# Mutating a nanobody against a putative pre-16S rRNA nuclease

The target is a putative pre-16S rRNA nuclease, or possibly one domain of it. The binding site spans strands, loops and helices, with hydrophobic side chains set among charged ones.

Target sequence: MKRYIALDIGDVRIGVARSDIMGIIASPLETINRKKVKSVKRIAEICKENDTNLVVVGIPKSLDGEEKRQAEKVREYIEKLKKEIENLEIIEVDERFSTVIADNILKELNKNGAIEKRKVVDKVAASIILQTYLDMKK

Starting nanobody: QVQLVESGGGLVQAGGSLRLSCAASGFTFSIYAVYWYRQAPGKEREWVAAINTLLGRTEYADSVKGRFTISRDNAKNTVYLQMNSLKPEDTAVYYCYVRDGPDYWGQGTQVTVSA

Structure prediction before any mutation:
Amino acid sequence: MKRYIALDIGDVRIGVARSDIMGIIASPLETINRKKVKSVKRIAEICKENDTNLVVVGIPKSLDGEEKRQAEKVREYIEKLKKEIENLEIIEVDERFSTVIADNILKELNKNGAIEKRKVVDKVAASIILQTYLDMKK
Amino acid sequence: QVQLVESGGGLVQAGGSLRLSCAASGFTFSIYAVYWYRQAPGKEREWVAAINTLLGRTEYADSVKGRFTISRDNAKNTVYLQMNSLKPEDTAVYYCYVRDGPDYWGQGTQVTVSA
């Protein structure tokens, strides 16, 4: 039995979530700042720490001009991950609803600081991406 | 800083019920998965139930399915484990667990089920 890792890949930050060892329940893990750390290396470390090569990635399914550009950036990043992490298994999931859900939930929780919301929104979005996948594979 | 406090354990006869609570301080459950584990004497700690508090997803170990129900109360920042149809093999210390960077475990609450 293996844990799943999920990524919400943005230009500046990557949200990370992890499943339990049974692969059933998702939870936020961390947010990676791409300007402060080598993110590909950090993701490889996370995979090793969690004894897994199973990585779920949110990719937009609706391809208007802006979303198509974002999907291309995400797929380019995935190719960098594949070069660094042996036997990496990538699972793509539609992320359209997870971002909206994360933002709405955090608006309700965060009356006192936009900075705190920004620190949490990416890893919460990653958790929603992962839970969506885990629910579908049942 | 972060504290998890379990309560509701005790001695009960087989077939009875107990409700365990896990209250958090210094931490808000609402976006995290929360887990119940248990450890019987001489055995490894084992997973019992989990809830993704954000989306309301629950899951149970096969040994407790249909008898135990995990739930939450956002207003009280508390997660519950309702244990029905208790059996002597359910006797254990029950632990609440959450991860937010570090792992956080509660102190545990003893559940003893007599024949």
């Amino acid at each position: 039995m293996k844990r799943y890792i999920a990524l919400d890949i943005g230009d500046v930050r990557i949200g990370v979530a992890r499943s339990d060892i049974m692969g059933i329940i998702a939870s936020p893990l961390e947010t990676i700042n791409r300007k402060k750390v080598k993110s590909v290396k950090r993701i490889a470390e996370i995979c090793k720490e969690n004894d897994t090569n199973l990585v779920v990635v949110g990719i937009p399914k609706s391809l208007d001009g802006e979303e198509k550009r974002q999907a291309e950036k995400v797929r380019e990043y995935i190719e960098k991950l594949k070069k660094e992490i042996e036997n990496l298994e990538i699972i793509e999931v539609d992320e359209r609803f997870s971002t909206v859900i994360a933002d709405n939930i955090l608006k309700e929780l965060n009356k006192n600081g936009a900075i705190e919301k920004r620190k949490v929104v990416d890893k919460v979005a990653a958790s929603i991406i992962l839970q969506t996948y885990l629910d579908m594979k049942k | 800083q972060v504290q998890l406090v379990e309560s509701g354990g005790g001695l009960v006869q087989a077939g009875g019920s107990l409700r365990l609570s896990c209250a958090a301080s210094g931490f808000t459950f609402s976006i995290y998965a929360v887990y119940w584990y248990r450890q019987a004497p001489g055995k490894e700690r084992e997973w019992v139930a989990a809830i993704n508090t954000l989306l309301g997803r629950t899951e149970y170990a096969d040994s407790v399915k249909g008898r135990f129900t995990i739930s939450r109360d956002n207003a009280k920042n508390t997660v519950y484990l309702q244990m029905n149809s208790l059996k002597p093999e359910d006797t254990a210390v029950y632990y609440c667990y959450v991860r937010d960077g570090p792992d956080y475990w509660g102190q545990g609450t003893q559940v003893t089920v007599s024949a």

Numbering is sequential along each chain, with no antibody scheme applied. All structures and binding effects here are computed from modelled interfaces, not measured. Each step mutates the reference, the best design so far.

## R99Y

What does tyrosine do in place of this CDR3 arginine? Predicted binding is stronger, and the variant becomes the reference. Arg99 lay against the target's Arg18 and Leu29, bringing positive charges together. Tyr99 keeps that packing, probably without the repulsion.

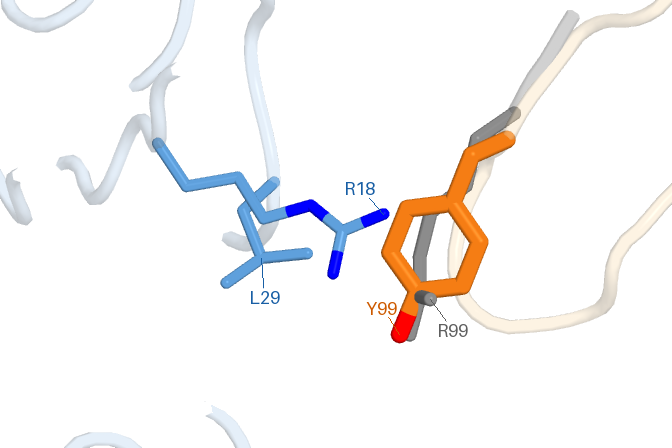
R99Y beside target Arg18 and Leu29, with the old side chain gray, the new one orange and target residues blue. Here and below, any dashes link polar atoms that lie close in one sampled model; a bond that most other predictions lack is treated as absent in the text.

## S30N and A50T

How do small changes in CDR1 and CDR2 fare? The pair scores below the reference and is dropped. Asn30 mostly loses serine's contact with target Leu109, while Thr50 packs against target Ile25, which alanine only grazed. The loss may outweigh the gain.

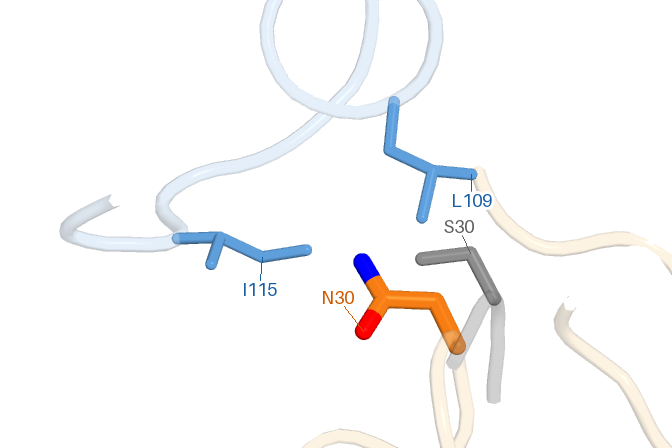
S30N with target Leu109 and Ile115.

## N52R and R57H

What if CDR2 gains one arginine and loses another? Predicted affinity falls sharply, and no reliable pose emerges. The reference, which stays, uses Asn52 to hydrogen-bond with the target's Ala26 backbone and Gln131, and Arg57 to form a salt bridge with target Asp135. Either replacement could be responsible.

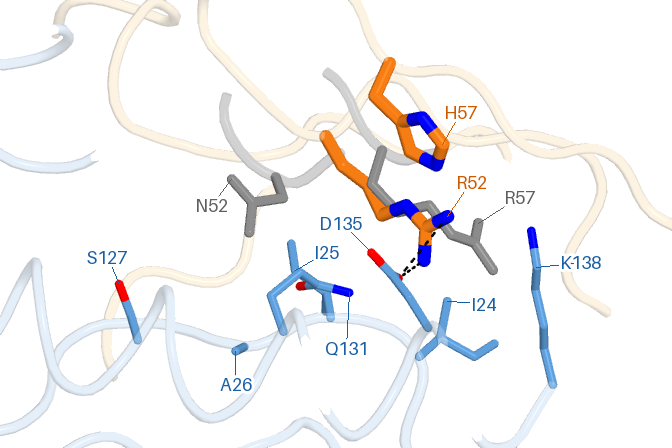
N52R and R57H near target Ala26, Gln131 and Asp135.

## R57M

Can methionine stand in for Arg57? The modelled interaction gets much weaker, with no trustworthy pose, so arginine stays. Methionine might mimic its packing against target Ile25 and Gln131 but cannot pair with Asp135, suggesting that the charge matters.

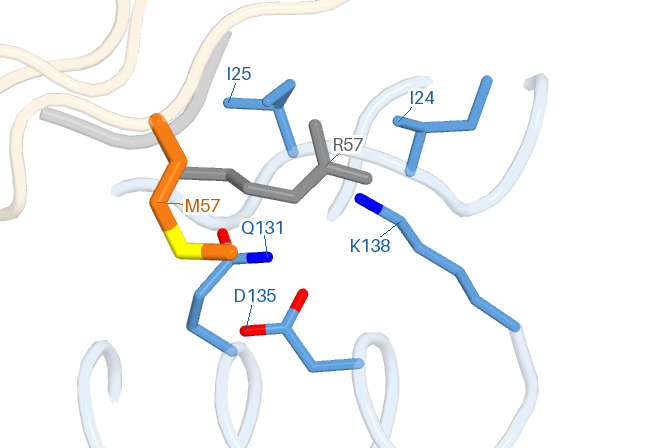
R57M near target Ile25, Gln131 and Asp135.

## L54V and L55M

What comes of reshaping these CDR2 leucines? Predicted affinity rises, and both mutations are kept. The smaller Val54 still meets target Ile105, Val124 and Ile128, while Met55 adds Ile128 to its Gln131 contact. A better hydrophobic fit is plausible, even though binder Asp100 loses its salt bridge to target Lys123.

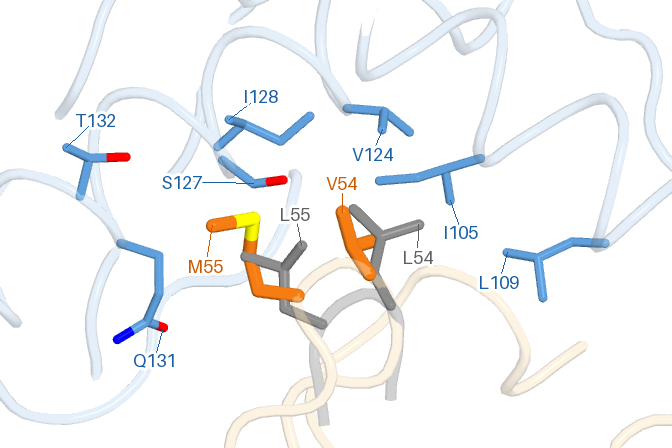
L54V and L55M among target Ile105, Val124, Ile128 and Gln131.

## D100G

Does CDR3 need this aspartate? Predicted binding is about the same, so the reference stands. Asp100 and Gly100 both merely brush the target. Binder Tyr99 trades packing on target Leu29 for a backbone hydrogen bond to Ser27, and binder Asp103 pairs with target Arg18. These shifts may cancel out.

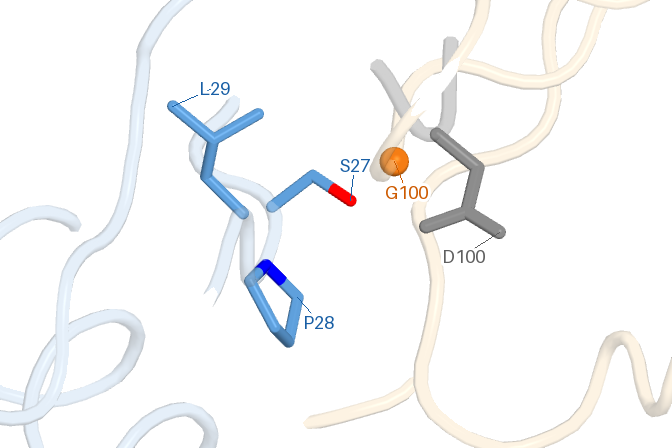
D100G with target Ser27, Pro28 and Leu29.

## I51V, V54L, R57Y and G101L

How does this set across CDR2 and CDR3 compare? It scores far below the reference, cannot be placed confidently and is discarded. Ile51 and Gly101 had little contact, and leucine at 54 was tolerated earlier. That makes the loss of Arg57's salt bridge the leading suspect.

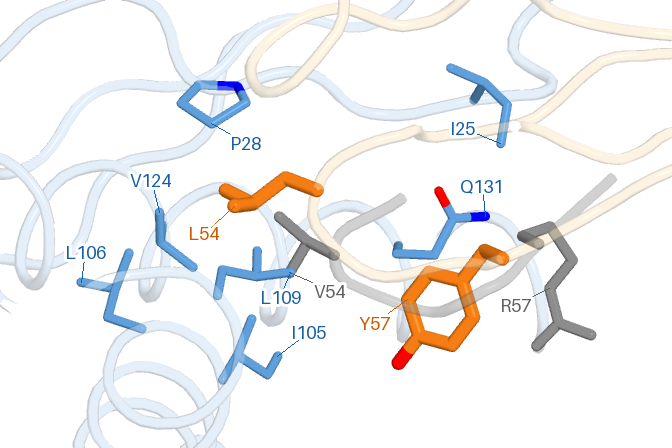
R57Y and V54L near target Ile25, Ile105, Val124 and Gln131.

## S30Y and M55L

What about a ring in CDR1, with leucine back at 55? Predicted binding is much weaker, and the reference holds. Tyr30 contacts target Leu109 as serine did, but Leu55 loses target Ile128. Binder Ile31 also leaves target Val124, and binder Arg57 approaches the like-charged target Lys138. Together, these suggest a poorer fit.

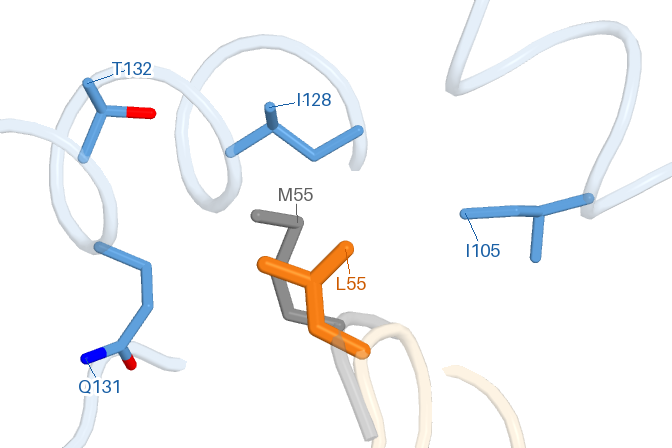
M55L with target Ile105, Ile128, Gln131 and Thr132.

## Y35R

Can arginine take over from this CDR1 tyrosine? The modelled interaction gets far weaker, with no dependable pose, so Tyr35 remains. It packs against target Asp20 and hydrogen-bonds to it. Arginine offers a complementary charge, but the ring's shape may matter more.

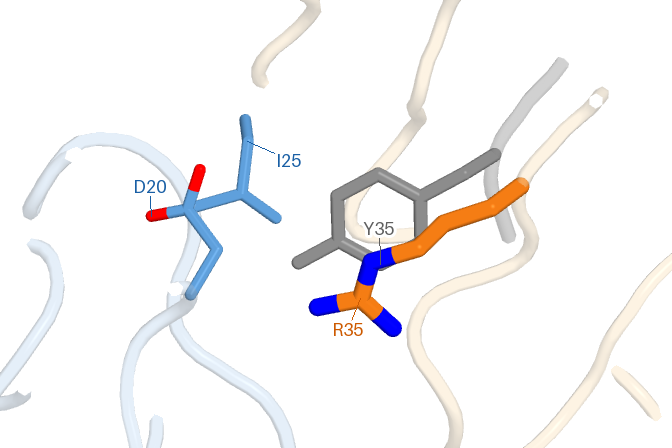
Y35R with target Asp20 and Ile25.

## F29L, S30Y, T53A and M55L

What happens when S30Y and M55L come with changes beside them in CDR1 and CDR2? Predicted affinity rises, making this the new reference. Tyr30 now hydrogen-bonds to the target's Leu109 backbone and packs against Leu109 and Ile115. Leu55 nestles among target Ala26, Ser127, Ile128 and Gln131. Some contacts go: binder Ile31 and Val54 leave target Val124, and binder Asn52 loses its bond to Gln131.

Positions 29 and 53 make no steady target contact, yet they are all that separates this design from the earlier S30Y and M55L variant. One or both presumably let the loops settle differently.

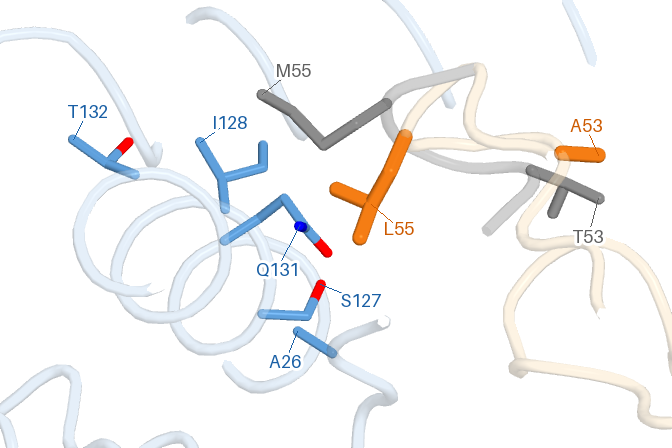
M55L and T53A near target Ala26, Ser127, Ile128 and Gln131.

## Y32R, L55Y, Y99E and D100A

What follows from changing all three CDRs together? The variant scores far below the reference and is set aside. In place of Tyr32, which packed on target Pro28 and hydrogen-bonded to Lys123, Arg32 puts a positive charge near that lysine. Tyr55 abandons leucine's contacts for target Ile105, and Ala100 hardly engages. Glu99 forms salt bridges with target Arg3 and Arg18, evidently without offsetting the losses.

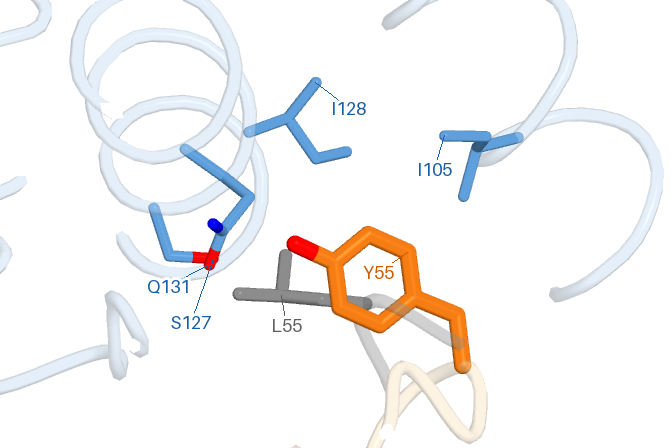
L55Y with target Ile105, Ser127, Ile128 and Gln131, the old binder laid onto the new pose.

## A50I and N52Y

Is there room for larger side chains in CDR2? Predicted affinity drops steeply, no convincing pose is found, and neither mutation is kept. Ala50 skimmed target Ile25, while Asn52 hydrogen-bonded to the Ala26 backbone. Added bulk may crowd this stretch and break that bond.

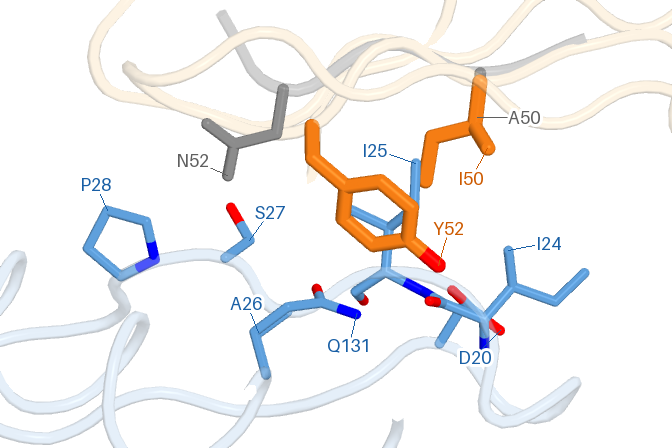
N52Y and A50I near target Ile25, Ala26 and Ser27, the variant laid onto the earlier design's pose.

## Y30F, Y35V, I51D and Y99F

What if three tyrosines lose their hydroxyls and position 51 turns acidic? Predicted binding is weaker, so the reference carries on. Phe30 keeps its packing but cannot hydrogen-bond to target Leu109, and Val35 gives up target Asp20 and Met22. Asp51 remains marginal. Phe99 spreads over target Arg18, Ser19, Asp20, Ile25 and Ser27, which apparently does not compensate.

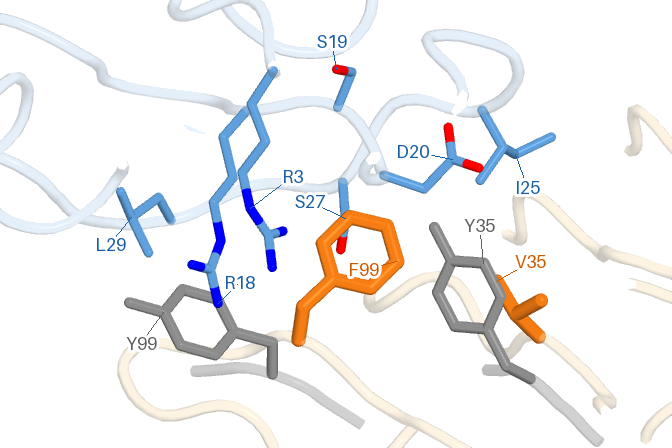
Y99F and Y35V near target Arg18, Ser19, Asp20, Ile25 and Ser27.

## Y32V, Y35K, A50L and Y99E

How does the interface respond to replacing three rings and enlarging Ala50? The modelled interaction gets much weaker, its pose is uncertain, and the reference stays. Tyr32, Tyr35 and Tyr99 had covered target Pro28, Asp20 and Arg18 respectively. Losing that packing is a likely cause, though crowding by Leu50 may contribute.

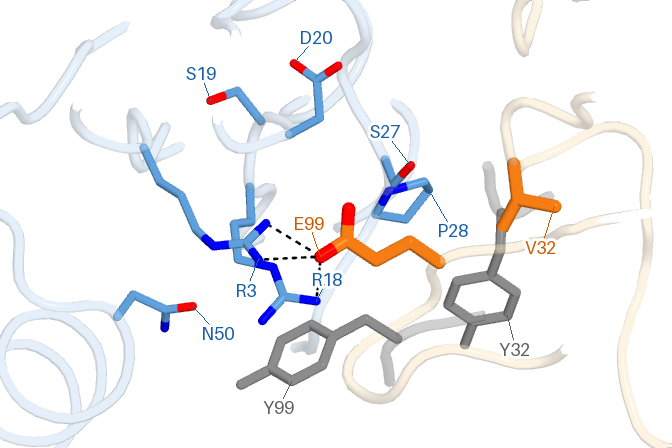
Y99E and Y32V near target Arg3, Arg18, Ser27 and Pro28.

## N52G and V54L

Can CDR2 shed one side chain and lengthen another? The pair scores far below the reference, yields no credible pose and is left behind. Val54 rested on target Ile105, and leucine served there earlier. Suspicion falls on glycine, which lacks the side chain Asn52 offers to the target's Ala26 backbone.

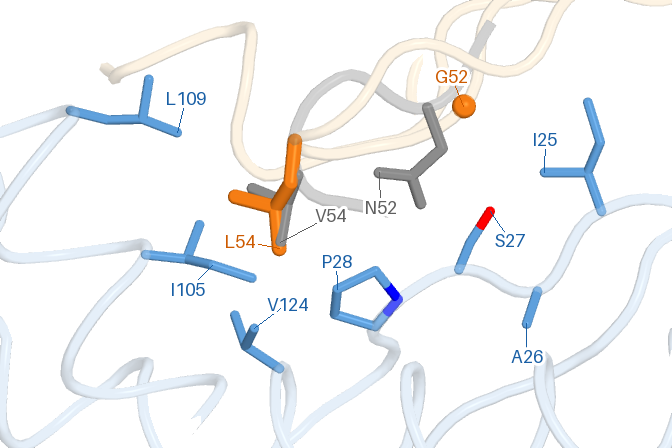
V54L and N52G near target Ala26, Ile105 and Val124.

## What this target wants

The best design carries F29L, S30Y, T53A, L54V and R99Y. Its predicted binding is far stronger than the starting nanobody's, with moderate confidence in the modelled interface.

Final sequence: QVQLVESGGGLVQAGGSLRLSCAASGFTLYIYAVYWYRQAPGKEREWVAAINAVLGRTEYADSVKGRFTISRDNAKNTVYLQMNSLKPEDTAVYYCYVYDGPDYWGQGTQVTVSA

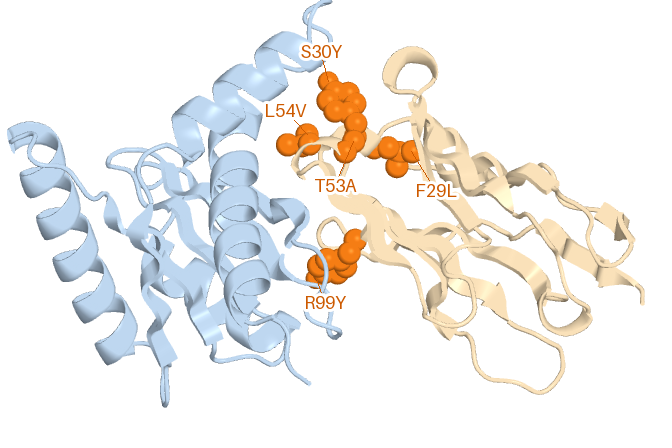
The final complex, with the target pale blue, the binder pale orange and side chains that differ from the start as orange spheres.

The predictions favor an uncharged ring at binder position 99, beside target Arg18, and arginine at 57, opposite target Asp135. Tyrosine suits 35, against target Asp20. Each of these preferences rests on a single mutation tested alone.

Evidence from combined mutations favors Asn52 for the target's Ala26 backbone, Tyr32 for Pro28 and Lys123, and a small residue at 50. Aliphatic side chains at 54 and 55 suit the target's helical surface around Ile105 and Ile128. Tyr30 with Leu55 is favored only in the company of Leu29 and Ala53, so residues without target contacts deserve attention too.

The predictions argue against positive charges facing target Arg18 or Lys123, bulk at binder positions 50 and 52, and swapping packed tyrosines for charged residues merely because an opposite charge lies nearby.